How does a protein grip a surface crowded with carboxylates, whose charges are comfortable in water and costly to bury? That is the problem at a largely helical site on a DUF86 domain-containing protein from Betaproteobacteria, where acidic residues mingle with tyrosine, alanine and leucine. The binder is a nanobody, and all structures and binding outcomes here come from a model, not from measurement.

Target sequence: MNTTDITKLDKLRHALLQLHKTLLDAQRIRYERDYGRVESTGELLALVLEDASFEWLRVLSALIARLDELAEVDDKDVSGELRAVIDRLRTLVRFEGNIGFTGPYREIVEAVPDALVAHVQLSRLLADFGAAGRAG

Starting nanobody: EVQLVESGGGLVQAGGSLRLSCAASGFTFSEYVMGWYRQAPGKQRVVVASIGPKGKPAYANSVKGRFTISRDNAKNTVYLQMNSLKPEDTAVYYCARKSKEGGNLTISWGQGTQVTVSS

Predicted complex (target, then binder):
Amino acid sequence: MNTTDITKLDKLRHALLQLHKTLLDAQRIRYERDYGRVESTGELLALVLEDASFEWLRVLSALIARLDELAEVDDKDVSGELRAVIDRLRTLVRFEGNIGFTGPYREIVEAVPDALVAHVQLSRLLADFGAAGRAG
Amino acid sequence: EVQLVESGGGLVQAGGSLRLSCAASGFTFSEYVMGWYRQAPGKQRVVVASIGPKGKPAYANSVKGRFTISRDNAKNTVYLQMNSLKPEDTAVYYCARKSKEGGNLTISWGQGTQVTVSS
């Protein structure tokens, strides 16, 4: 992976983490309206791991973890695996594919300004990443 | 003392239905998030469905559209209607109460009821 690709990957990871944070914050507020106050970070973590209302966020968490794994590989070419992650992210930001994720995702993006901003930032980075399919 | 007693499990053929019930006592039932979890042989216990004090349900993706959680606060009972059952739904099903102690999520469990789905 060359220096330009490493920089693009780092920006993408940062945008994904920001999107995940805004979606989690929004889902916490939705959860609190229906189920009761979340009083600590430890409680929120337990809910994210165990509660059905947070399960849809697992799709994004899995992609972030996959990018972290690929960023640590230095003994082989992972460009194919990276392209697969990018393609899945493009599908998600178009609100396509995984209905369990895309339904709640669209609802929050349409209702929450911080989520919209994070969504747009990620979408722009994804467009730049794969523009024209130019090989390096 | 919190007590959760499940009933309604059994053997059913694939495509069939079962209704689980959980009788609750020892706490103010209407104030708590209740849930159903399941544990297949050799697997970790995982959430199936949750229902808030106001009746808002949430479901694991694997059961959406097939299972319905409900509660009757007058009877201190939570239910799980399971339709279109599949062999992979075979598990011990546990009723759960979610509470907080010192800002930590604490789950009280029932004894479990076996659901076996044959092909």

Numbering runs sequentially along each chain, not by an antibody scheme. Initially, the nanobody's CDR1 and CDR2 loops gather around target Tyr35, its framework meets target Ala52 and Glu55, and CDR3 offers lysines to target Glu39, Glu43 and Asp51. Every mutation is in the binder, and each variant is compared with the baseline, the best design so far.

What happens when CDR2 changes lysine 54 to arginine and lysine 56 to tyrosine?

Prediction: The variant is a far poorer predicted binder, so the baseline stays. Lys54 hydrogen-bonds to the backbone of target Arg33, while Lys56 lies against target Asp34 and Tyr35. The bulkier replacements may fit badly, but the variant cannot be placed reliably on the target, so its contacts are unknown.

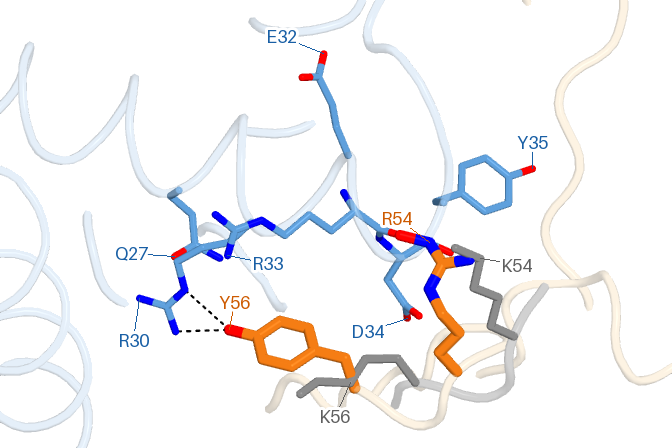
Lysine 54 to arginine and lysine 56 to tyrosine near target Arg33, Asp34 and Tyr35, with old side chains gray, new ones orange and target residues blue. The close-ups each come from a single predicted structure, whose polar contacts are dashed; the discussion ignores those that don't recur across predictions.

How does CDR2 respond to alanine 58 to glycine with tyrosine 59 to phenylalanine?

Prediction: The pair is predicted to destabilize the complex greatly and is dropped. Ala58 rests on target Ala52 and Ser53, while Tyr59 only grazes target Ala52 and Glu55. No dependable arrangement emerges, perhaps because glycine removes a packing methyl group and loosens the backbone.

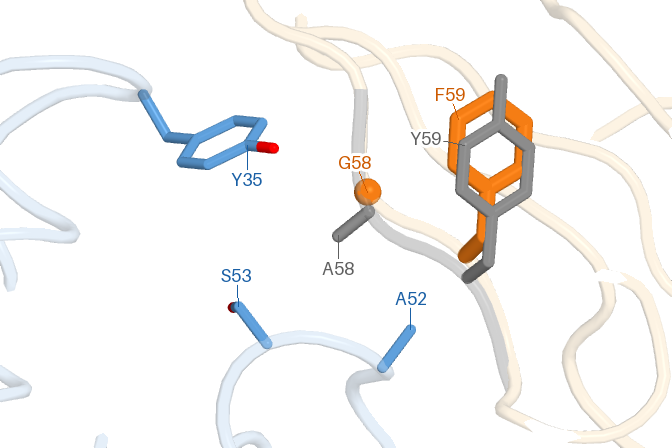
Alanine 58 to glycine and tyrosine 59 to phenylalanine near target Ala52 and Ser53.

In CDR3, what follows from lysine 98 to arginine and threonine 106 to valine?

Prediction: This variant is far inferior by the score and is set aside. Lys98 forms a salt bridge with target Asp51, and Thr106 has no lasting contact. Arginine keeps the charge and valine the approximate size, so the old contacts do not explain why the binding geometry becomes uncertain.

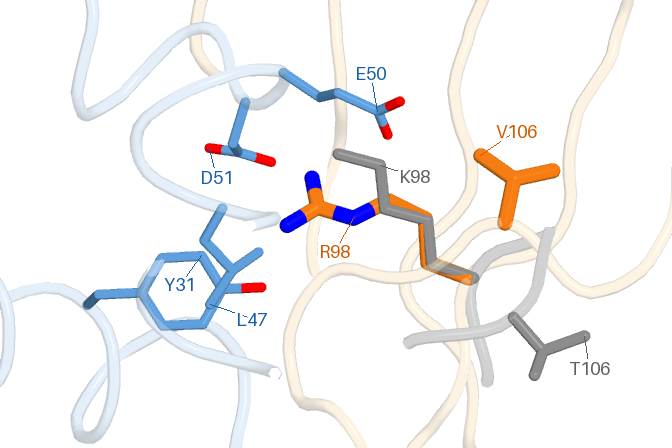
Lysine 98 to arginine and threonine 106 to valine, overlaid on the baseline pose near target Glu50 and Asp51.

What about isoleucine 51 to proline in CDR2 with isoleucine 107 to phenylalanine in CDR3?

Prediction: Together they are predicted to diminish binding sharply, and neither is kept. Ile51 only brushes target Tyr35, as Ile107 does target Glu50, and the variant finds no clear placement. Proline lacks a backbone NH and could distort the strand leading into the loop.

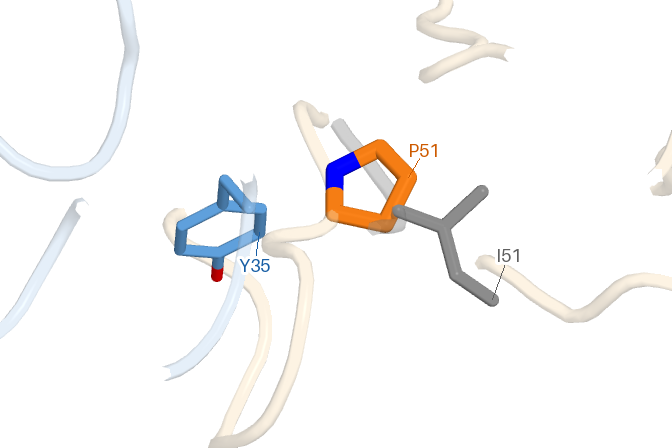
Isoleucine 51 to proline, overlaid on the baseline pose near target Tyr35.

How do glycine 52 to asparagine and proline 57 to leucine, both in CDR2, fare?

Prediction: They make a much poorer predicted binder, leaving the baseline unchanged. Gly52 skims target Asp34 and Tyr35, and the backbone of Pro57 hydrogen-bonds to that tyrosine. The new contacts are unresolved. Glycine permits unusual backbone angles and proline restricts them, so replacing both may reshape the loop.

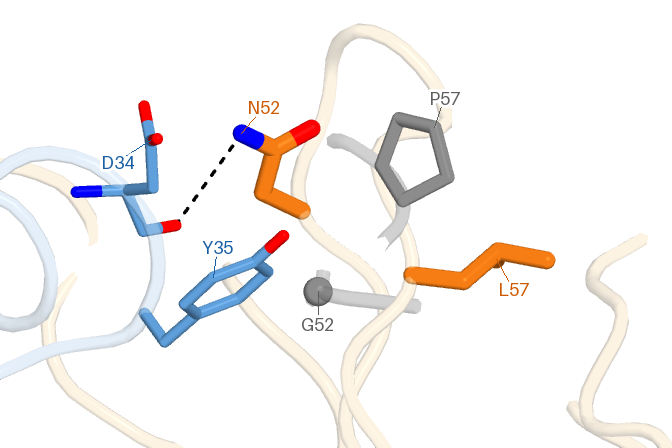
Glycine 52 to asparagine and proline 57 to leucine near target Asp34 and Tyr35.

What comes of alanine 58 to methionine in CDR2 and glycine 103 to aspartate in CDR3?

Prediction: These mutations are predicted to destabilize the complex severely and are discarded. Ala58 sits against target Ala52 and Ser53, and the Gly103 backbone hydrogen-bonds to target Ser40. Methionine may be too long, or aspartate repelled by the acidic surface, but there is no trustworthy structure to decide.

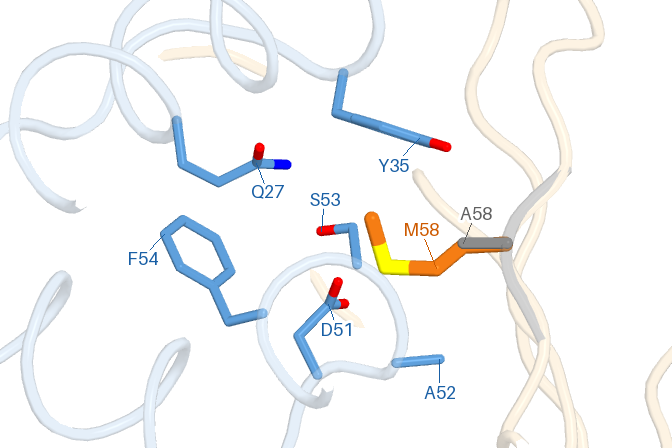
Alanine 58 to methionine, overlaid on the baseline pose near target Ala52 and Ser53.

What if CDR2 changes isoleucine 51 to valine and glycine 52 to tyrosine?

Prediction: By the score the variant is greatly inferior, so the baseline holds. Both original residues touch target Tyr35 only lightly, and their replacements cannot be located with confidence. Light contact need not mean spare room: a ring in place of glycine could crowd the loop.

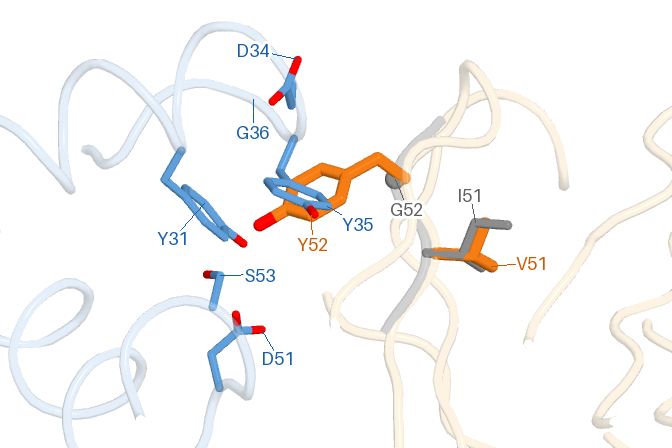
Isoleucine 51 to valine and glycine 52 to tyrosine, overlaid on the baseline pose near target Asp34 and Tyr35.

What is the effect of lysine 56 to glutamate in CDR2 with glycine 103 to asparagine in CDR3?

Prediction: The combination is predicted to diminish binding steeply and is dropped. Lys56 lies along target Asp34 and Tyr35, and Gly103 bonds through its backbone to target Ser40. The variant's position is uncertain, though glutamate beside an aspartate suggests repulsion.

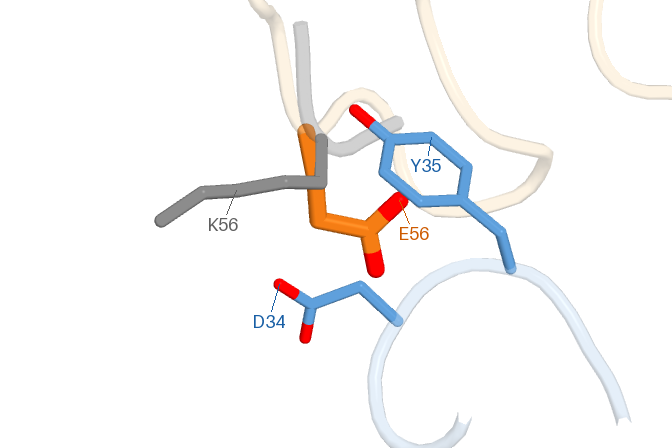
Lysine 56 to glutamate near target Asp34 and Tyr35.

How does CDR3 take lysine 98 to valine and isoleucine 107 to glycine?

Prediction: A far poorer predicted binder results, and it is not kept. Valine cannot reproduce the salt bridge to target Asp51, and glycine removes the side chain grazing target Glu50. The lost charge pair may be why no convincing complex forms.

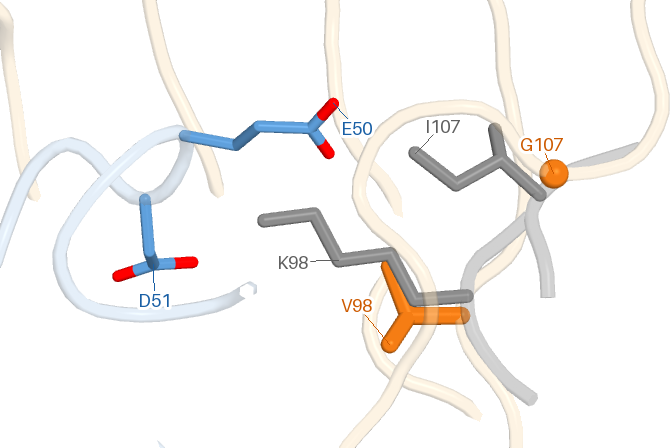
Lysine 98 to valine and isoleucine 107 to glycine, overlaid on the baseline pose near target Glu50 and Asp51.

At the same positions, what about lysine 98 to arginine and isoleucine 107 to aspartate?

Prediction: The variant is inferior by the score, and the baseline remains. Arginine could in principle still pair with target Asp51, but aspartate brings a like charge toward target Glu50. Repulsion is only an inference, since the new geometry is unreliable.

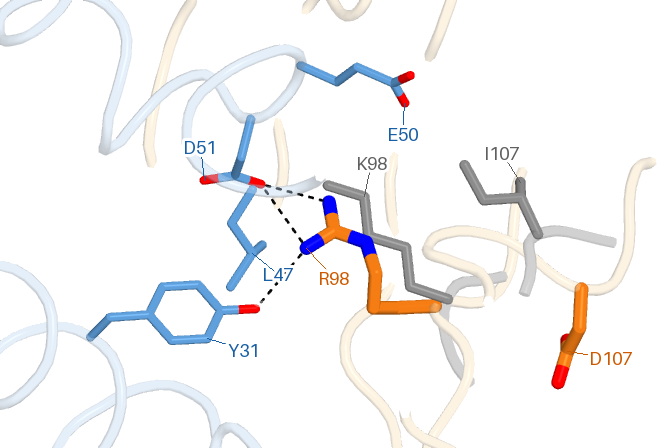
Lysine 98 to arginine and isoleucine 107 to aspartate near target Glu50 and Asp51.

What does serine 50 to glutamine do in CDR2?

Prediction: It is predicted to boost binding, and this variant becomes the baseline. Ser50 scarcely reaches target Asp51 and Ala52, whereas Gln50 presses against target Tyr35 and hydrogen-bonds to Asp51. The longer side chain appears to span a gap, bringing an amide to the carboxylate. Elsewhere, binder Leu105 gains packing against target Glu43 and Leu47, while binder Lys100 loses its packing against target Glu39.

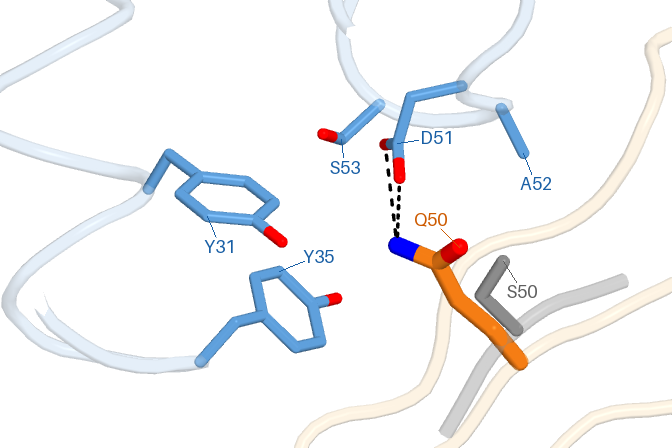
Serine 50 to glutamine near target Tyr35, Asp51 and Ala52.

What happens with glutamine 50 to serine in CDR2 and lysine 98 to glutamate in CDR3?

Prediction: The pair is predicted to destabilize the complex greatly, so Gln50 and Lys98 stay. Both engage target Asp51 in the baseline, and the variant has no settled position. It differs from the starting design only by Glu98, which suggests that a negative charge facing Asp51 is harmful in itself.

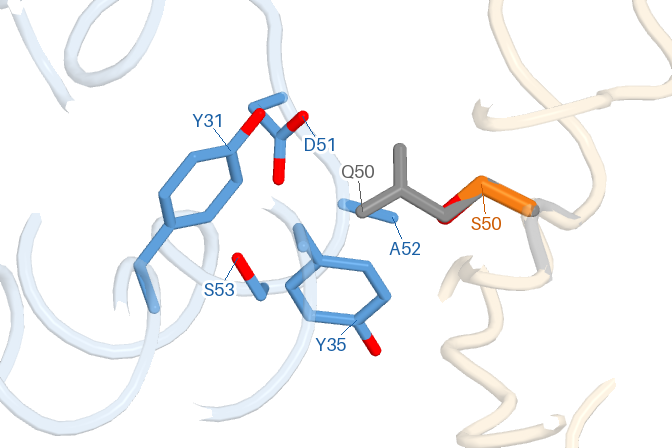
Glutamine 50 to serine, overlaid on the baseline pose near target Tyr35 and Asp51.

How do valine 33 to isoleucine in CDR1 and lysine 100 to glycine in CDR3 fare?

Prediction: The variant is a better predicted binder, and both mutations are carried forward. Ile33 keeps valine's contact with target Tyr35 while offering more nonpolar surface. Gly100 gives up salt bridges to target Glu39 and Glu43 and a hydrogen bond to the backbone of target Arg37. Binder Leu105 trades packing against target Glu43 for Ala46. Salt bridges may barely repay the cost of shedding water, though neither mutation can be credited separately.

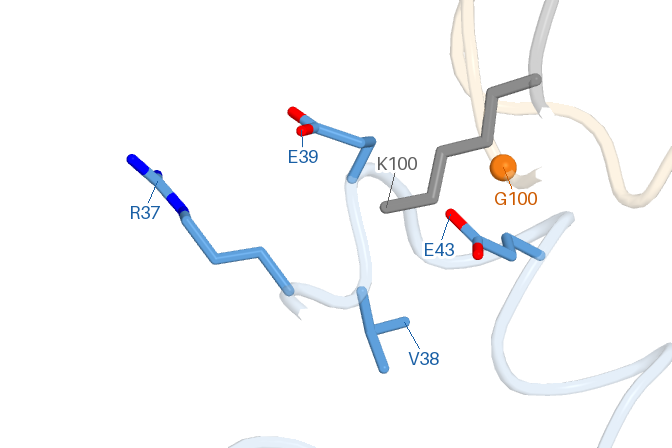
Lysine 100 to glycine near target Arg37, Glu39 and Glu43.

In CDR2, what follows from lysine 56 to aspartate and alanine 58 to phenylalanine?

Prediction: They are predicted to diminish binding heavily and are discarded. Lys56 contacts target Asp34 and Tyr35, and Ala58 contacts target Ala52 and Ser53. The new contacts cannot be established, but the result echoes earlier variants with an acid at 56 or bulk at 58.

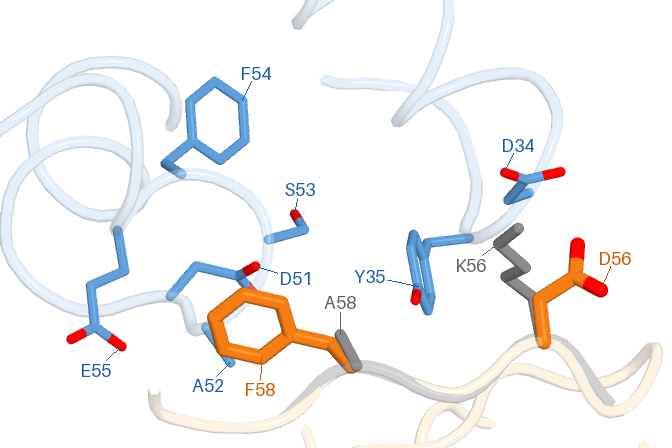
Lysine 56 to aspartate and alanine 58 to phenylalanine, overlaid on the baseline pose near target Asp34, Tyr35 and Ala52.

What if CDR3 changes glycine 100 to alanine and leucine 105 to valine?

Prediction: This variant is far inferior by the score, and the baseline stands. Ala100, like glycine, hardly meets target Glu43. Leu105 covers target Ala46 and Leu47, whereas Val105 leans on Glu43 instead. The shorter side chain seems to abandon a nonpolar patch, although alanine may also alter the loop.

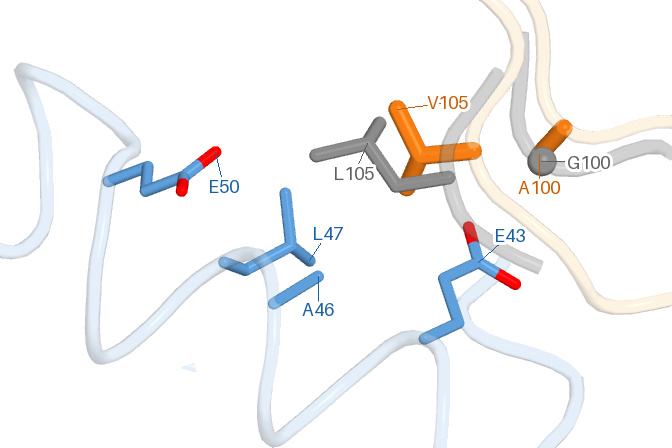
Glycine 100 to alanine and leucine 105 to valine near target Glu43, Ala46 and Leu47.

What comes of isoleucine 33 to tyrosine in CDR1 and glycine 100 to tyrosine in CDR3?

Prediction: The result is a much poorer predicted binder and is set aside. Ile33 rests on target Tyr35, and Gly100 skirts target Glu39 and Glu43. Either ring might crowd the interface, but the variant's placement is too doubtful to tell.

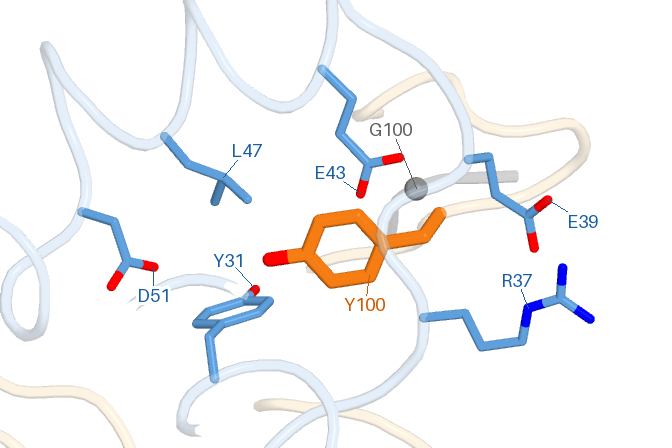
Glycine 100 to tyrosine, overlaid on the baseline pose near target Glu39 and Glu43.

How does CDR3 respond to lysine 98 to arginine with isoleucine 107 to tyrosine?

Prediction: The pair is predicted to stabilize the complex and joins the baseline. Lys98, by now salt-bridged to target Glu50 and Asp51, yields to an arginine that keeps the Asp51 bridge and hydrogen-bonds to target Tyr31. Tyr107 hydrogen-bonds to Glu50, which isoleucine only grazes. Binder Gln50 gains packing against target Ala52 and a hydrogen bond to its backbone, while binder Gly103 loses its bond to target Ser40. Arg98 also appears in losing variants, so any benefit probably depends on its partner mutation or the changed baseline.

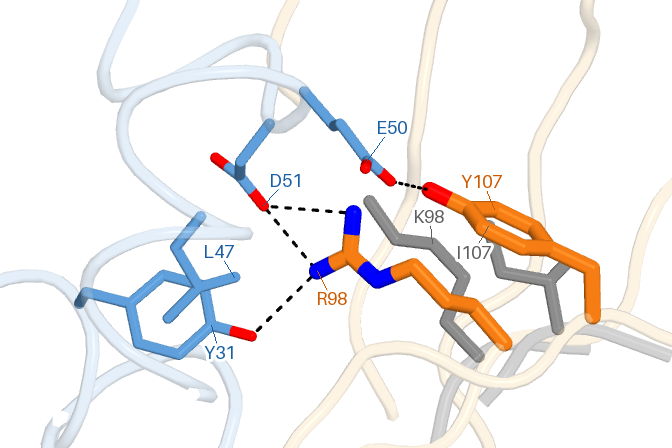
Lysine 98 to arginine and isoleucine 107 to tyrosine near target Tyr31, Glu50 and Asp51.

This variant, carrying Ile33, Gln50, Arg98, Gly100 and Tyr107, is the best overall. It is a far better predicted binder than the starting nanobody, and its interface is modelled with confidence.

Final nanobody: EVQLVESGGGLVQAGGSLRLSCAASGFTFSEYIMGWYRQAPGKQRVVVAQIGPKGKPAYANSVKGRFTISRDNAKNTVYLQMNSLKPEDTAVYYCARRSGEGGNLTYSWGQGTQVTVSS

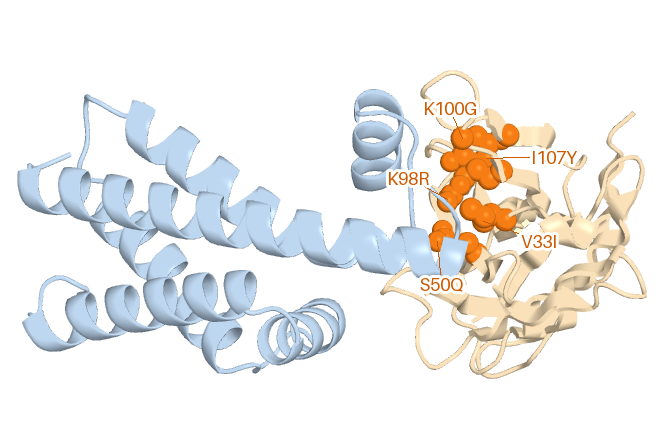
The whole final complex, with the target pale blue, the binder pale orange and side chains that differ from the start as orange spheres.

Against this target, the predictions favor surrounding target Tyr35 with an aliphatic side chain at binder position 33, a glutamine at 50, and a CDR2 that retains Pro53, Lys54, Lys56 and Pro57. Binder Val47 and a small Ala58 cover target Ala52, while binder Asn61 holds target Glu55. For the acidic pair of target Glu50 and Asp51, they favor a positive charge at 98 supported by neutral hydrogen-bond donors at 50 and 107. Leucine at 105 suits target Ala46 and Leu47, whereas the salt bridges from position 100 appear dispensable.

The predictions disfavor acids at binder positions 56, 98 and 107, bulk at 52 and 58, a shorter side chain at 105, and adding or removing glycine and proline in CDR2. Most of these warnings come from paired mutations, so they mark likely risks without assigning blame to a single residue.